Single replacements in a minibinder against ribonuclease VapC

The target was ribonuclease VapC: MILVDTSVWIDHLRDGDPALASLLETGRVLAHPFVTGEIALGSLRERSTVLDALRNLPQTTVASDDEVMMFIERERLFSSGIGYVDAHLLAAARLTPGALIWTRDRRLRDVSRRLEVFADLA

The starting binder was: SKMRRLRKKIKEAKEILREAIESGMSPEDLTKLYQEMMKELEKEYRGILEELGEESGSLTEEEREKLAGIRQEFPELAAMAANVLAQLN

Predicted starting complex, target first:
């Protein structure tokens, strides 16, 4: 299962992405509520329909605030240049066996590789 | 039952949308088709939840299992919609 981050979703919704389209067609995509929230802050055509579709996709496990704070310390995520939503995605992938993160953000990619939860997709 | 009928309607909605995509319906018309189908399906789902709440105030194990079965049909329809929405220009 692939956890798709905000950067990849935005590219797909703007221009189409054949790899994401194939993952969606084969039921391999997990959505995260905080990624949906970041997309909701952007400019969207057919806004309510996009958000409804994202909320009806399979949802990943969401780490609690305490779990993420412990995860940040244990994995030394501080000073890595990633945000709190990025830390939530990493925690969700670690809580979900076989889940990998697909991102086009350089810093999240580097951390996800270090934690062995990186999806090697374009 | 109403739950079995709704689950079947969701499966039929997936087939209708799939056929419309394959026939080359425009992304705008596909989006509109999806919106109208979801409006009807959500209305029926809410109606079932209201009826169950009126009868007992809590769900039986069997009712929970049947509702879970209905919920399992929505992800594929949502995935198709996410790809249709990517084609809007």
């Amino acid at each position: 299962m692939i956890l798709v981050d905000t950067s990849v979703w935005i590219d797909h919704l703007r221009d189409g992405d054949p790899a994401l389209a194939s993952l969606l067609e084969t039921g391999r995509v997990l959505a995260h509520p905080f990624v949906t929230g970041e997309i909701a802050l952007g400019s969207l055509r057919e806004r309510s329909t996009v958000l409804d579709a994202l909320r009806n996709l399979p949802q990943t496990t969401v780490a609690s605030d305490d779990e993420v704070m412990m995860f940040i310390e244990r994995e030394r995520l501080f000073s890595s240049g990633i945000g709190y939503v990025d830390a939530h995605l990493l925690a969700a992938a670690r809580l979900t066996p076989g889940a990998l993160i697909w991102t086009r953000d350089r810093r999240l990619r580097d951390v996800s590789r270090r934690l062995e939860v990186f999806a090697d997709l374009a | 039952s109403k739950m079995r009928r709704l689950r079947k309607k969701i499966k039929e909605a997936k087939e209708i949308l799939r056929e419309a995509i394959e026939s080359g319906m425009s992304p705008e018309d596909l989006t509109k088709l999806y919106q109208e189908m979801m409006k009807e399906l959500e209305k029926e789902y809410r109606g079932i939840l209201e009826e169950l709440g009126e009868e007992s105030g809590s769900l039986t194990e069997e009712e929970r299992e049947k509702l879970a079965g209905i919920r399992q049909e929505f992800p594929e329809l949502a995935a198709m919609a996410a790809n249709v929405l990517a084609q809007l220009n």

Nothing was measured in the laboratory; the structures and the effect of each replacement were all computed predictions.

1. R71L replaced an arginine in binder helix 3 that only grazed target N56. As a result, much of the predicted affinity was lost, and the starting binder remained the parent sequence. The variant could not be placed reliably on the target. So faint a contact does not explain so large a loss, although leucine may have been poorly suited to polar surroundings.

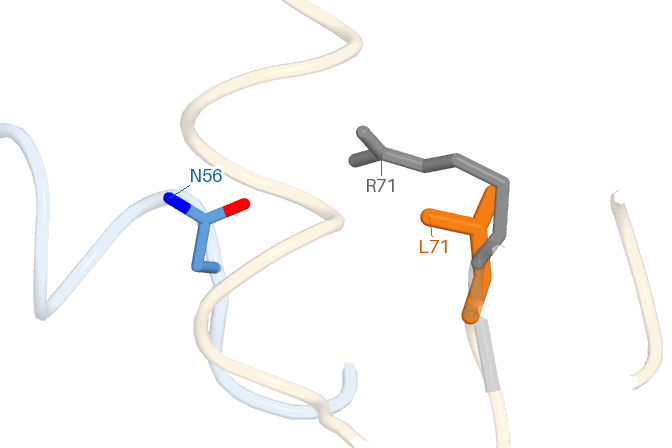
R71L laid onto the parent's pose near target N56, with the old side chain in gray, the new one in orange and target residues in blue. Dashes in these pictures mark polar contacts in a single prediction; the description keeps to bonds found in a majority of the models.

2. A79S added a hydroxyl to a helix 3 alanine that rested against target L24. Grafting it onto the parent sequence left the modelled grip about the same, and it was not kept. Serine still met L24, which binder A82 now touched as well. Serine was probably small enough to occupy the same space.

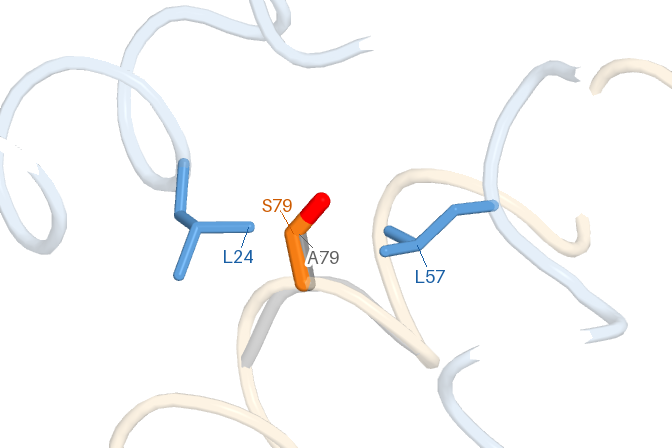
A79S beside target L24 and L57.

3. Y34T exchanged a helix 2 tyrosine, which lay against target T49, for threonine. This variant was predicted to bind far less tightly than the parent sequence and was set aside. No dependable binding arrangement emerged. Threonine probably could not reach as far as the aromatic ring, and its branching near the backbone is also unfavorable in a helix.

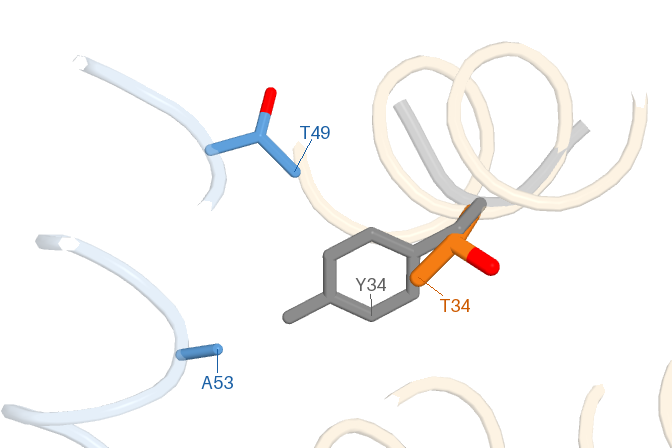
Y34T laid onto the parent's pose, with target T49 and A53.

4. P75A replaced a helix 3 proline that touched target P58. It brought a large gain in predicted affinity, and this variant became the parent sequence. Alanine kept the P58 contact. Elsewhere, binder E42 gained a hydrogen bond to target N56 and binder A82 reached target L24, while binder L85 lost touch with target E46. Unlike proline, alanine can donate a backbone hydrogen bond, so it may have let the helix settle more comfortably against the target.

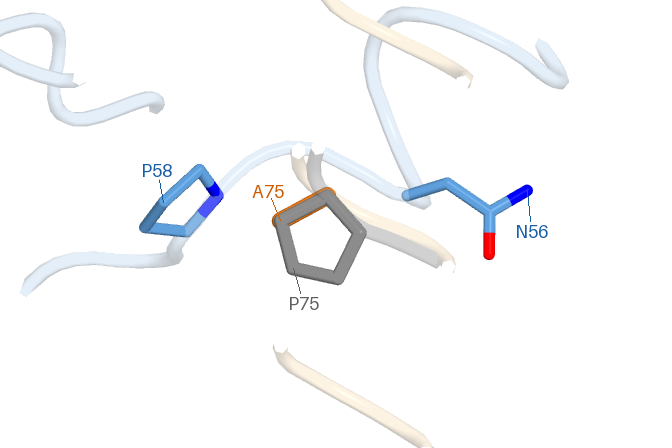
P75A beside target N56 and P58.

5. N83V changed a helix 3 asparagine that hydrogen-bonded to target H12 and the backbone of target A21, while nestling against A21 and L24. Introducing it greatly loosened the predicted grip, so the parent sequence stood. Valine preserved the nonpolar contacts with A21 and L24 but made neither hydrogen bond. This suggested that the position needed its polar amide, and that filling the space was not enough.

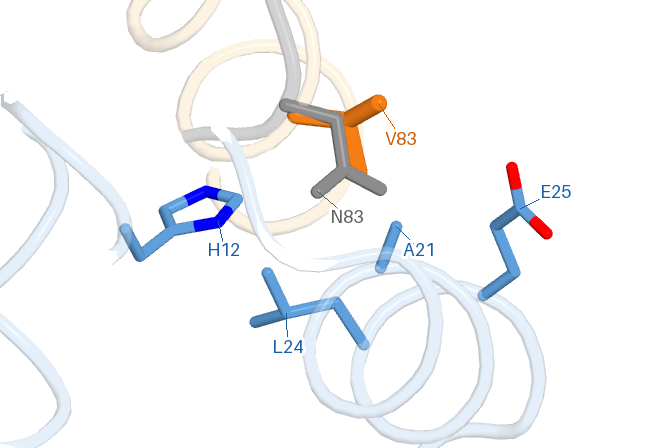
N83V among target H12, A21, L24 and E25.

6. L85Y put tyrosine in place of a helix 3 leucine seated on target T49 and V50. The variant was expected to bind much more weakly than the parent sequence and was dropped. Its position on the target was uncertain. A longer, rigid ring ending in a hydroxyl probably did not fit where the leucine had.

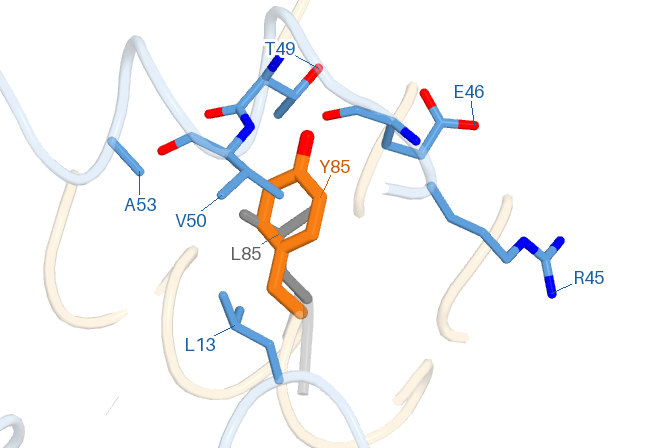
L85Y laid onto the parent's pose, with target residues including E46, T49 and V50.

7. T31H enlarged a helix 2 threonine that touched target E46. Computed affinity fell sharply as a result, and threonine was retained. Histidine touched and hydrogen-bonded to both E46 and T49 of the target. However, binder Q35 traded its hydrogen bond with target E46 for one with S48 and no longer rested against T49, while binder A82 lost target W9. The larger ring seems to have made its contacts at the expense of others, so new hydrogen bonds alone were a poor guide.

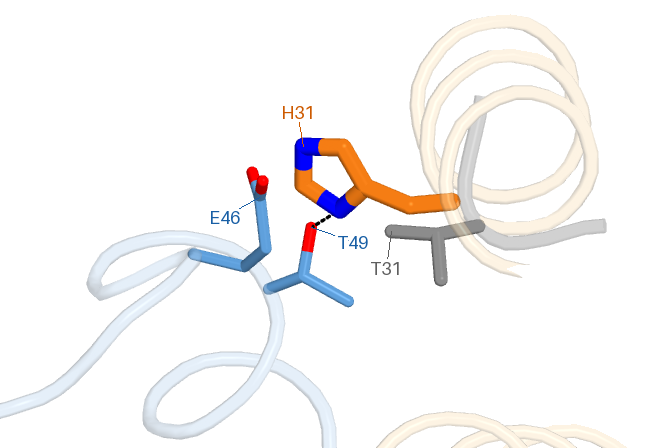
T31H beside target E46 and T49.

8. N83L substituted leucine for the binder asparagine that hydrogen-bonded to target H12 and A21. Placed in the parent sequence, it weakened the modelled grip severely and was rejected. The binder adopted a different pose, in which leucine only brushed target H12 and L13. As with valine, the likely cause was a nonpolar side chain unable to supply the amide's hydrogen bonds.

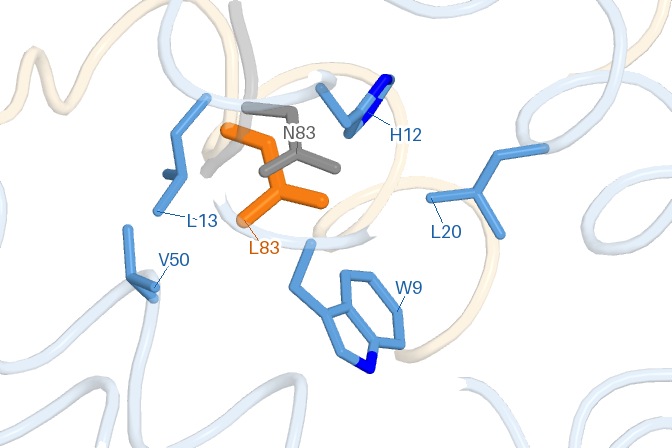
N83L with the parent laid onto the variant's pose, near target residues including W9, H12 and L13.

9. A78R introduced arginine at a helix 3 alanine tucked against target A53, N56 and L57. This variant's predicted binding was far weaker than that of the parent sequence, and alanine stayed. The pose changed, and arginine found no consistent partner on the target. The original site probably had too little room for a long, charged side chain.

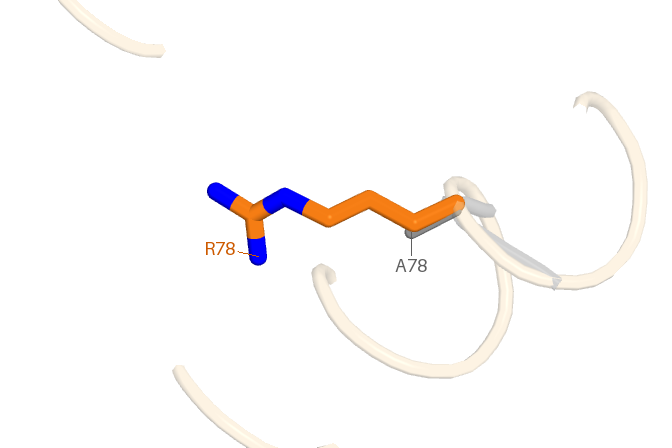
A78R with the parent laid onto the variant's pose and no target residue near enough to draw.

10. A78K put lysine at the same binder alanine, beside target A53, N56 and L57. Predicted affinity dropped steeply with this replacement, and the parent sequence was unchanged. The prediction did not settle on a trustworthy pose. Lysine and arginine are both long and positive, so the pair could not show whether size or charge was the greater obstacle.

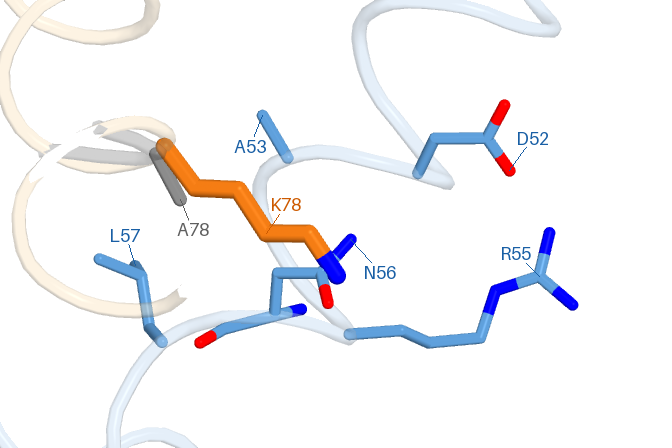
A78K laid onto the parent's pose, with target residues including A53, N56 and L57.

11. A82L enlarged a helix 3 alanine that touched target W9 and L24 and had a backbone hydrogen bond to target H12. Grafting it onto the parent sequence improved the predicted grip, and it was carried forward with P75A. Leucine kept those interactions and also reached target A53, L54 and L57. Binder L85 regained target E46, while binder A78 gave up L57. Leucine probably filled a hydrophobic hollow that alanine had left partly empty.

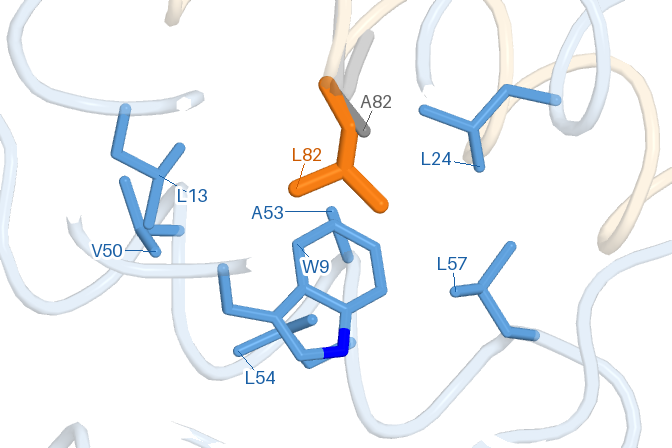
A82L among target residues including W9, L24, A53, L54 and L57.

12. L82R swapped that binder leucine, surrounded by target W9, L24, A53, L54 and L57, for arginine. The variant was computed to bind far less tightly than the parent sequence, so leucine remained. No reliable complex was obtained. Burying a charge among these nonpolar side chains would be costly, consistent with the hydrophobic hollow inferred from A82L.

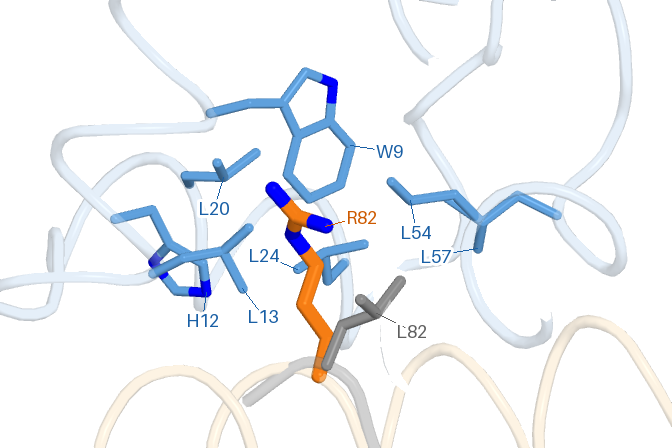
L82R laid onto the parent's pose, with target residues including W9, L24, L54 and L57.

13. E42K reversed the charge of a helix 2 glutamate that, in the current parent sequence, only skimmed target N56. Predicted affinity was neither clearly gained nor lost, and the replacement was not adopted. Lysine formed a salt bridge with target D52, and binder A75 reached target L57, but a hydrogen bond from binder R71 to N56 disappeared. These changes may have cancelled, or each may have been worth little.

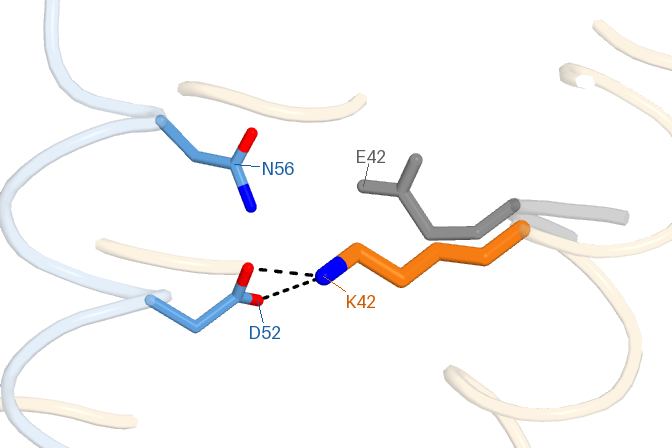
E42K beside target D52 and N56.

14. E42M placed an uncharged methionine at the same binder position, where glutamate made marginal contact with target N56. Adding it to the parent sequence left the expected grip essentially unchanged, and glutamate stayed. Methionine made no lasting target contact, and binder R71 again lost its hydrogen bond to N56. With negative, positive and neutral side chains faring alike, neither position 42 nor that bond appeared decisive.

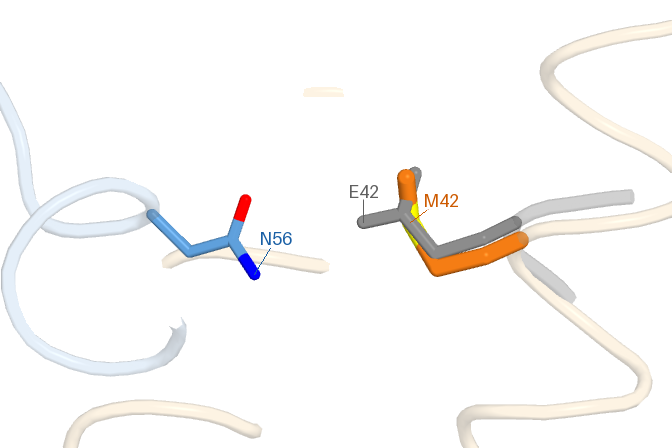
E42M near target N56.

15. L88W changed a leucine in the binder's terminal loop that touched target E46 and had a backbone hydrogen bond to target R45. The variant was predicted to bind about as tightly as the parent sequence and was not carried forward. Tryptophan lay instead against target H12, G16, D17, P18 and A21. Binder Q87 touched target R45 and made a backbone-to-backbone hydrogen bond with target L13, while binder N89 hydrogen-bonded to target D15. The tail seemed to have exchanged one arrangement for another of similar value.

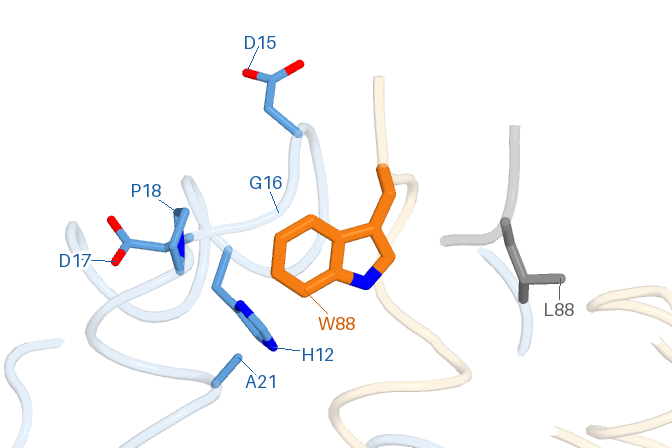
L88W with the parent laid onto the variant's pose, near target H12, D15, G16, D17, P18 and A21.

16. A79V put a branched side chain at the helix 3 alanine facing target L24. As a result, a great deal of predicted affinity was lost, and alanine was kept. Valine touched target L24 and E25, but binder L82 lost both its L24 contact and its backbone hydrogen bond to target H12. In helix 2, binder T31 reached target T49, and binder Q35 shifted a hydrogen bond from target E46 to S48. Since serine had been tolerated here, valine's extra bulk probably pushed L82 partly out of its seat.

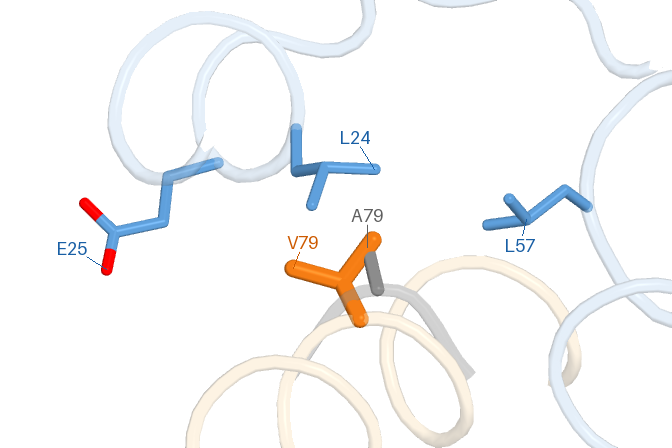
A79V beside target L24, E25 and L57.

The best design combined P75A and A82L and was predicted to bind far better than the starting binder. Its sequence was: SKMRRLRKKIKEAKEILREAIESGMSPEDLTKLYQEMMKELEKEYRGILEELGEESGSLTEEEREKLAGIRQEFAELAAMALNVLAQLN

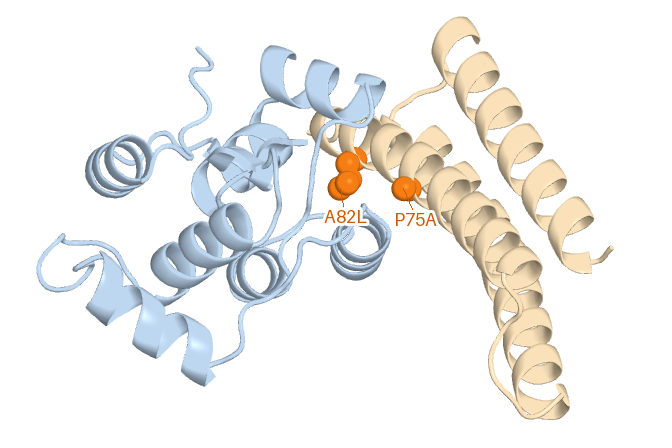
The whole final complex, with the target in pale blue, the binder in pale orange and the side chains changed by P75A and A82L as orange spheres.

Taken together, the predictions favored a binder that laid helix 3 closely along the target's nonpolar surface. They preferred leucine at binder position 82, reaching target W9, L24, A53, L54 and L57, with small residues nearby: alanine rather than proline at 75, alanine at 78, and alanine or serine at 79. They also favored keeping binder N83 for its hydrogen bonds to target H12 and A21, and binder L85 against target T49 and V50. From helix 2, binder T31, Y34 and Q35 covered target E46 and T49, though Q35 itself was never varied. Binder R71 was preferred over leucine for reasons the contacts left unclear, whereas positions 42 and 88 tolerated the replacements tried.

The predictions argued against long, positive side chains at binder positions 78 and 82, added bulk at 31, 79 and 85, nonpolar substitutes for N83, and trimming Y34 to threonine. Extra size was favored only at position 82, where a nonpolar side chain appeared to find hydrophobic space to fill.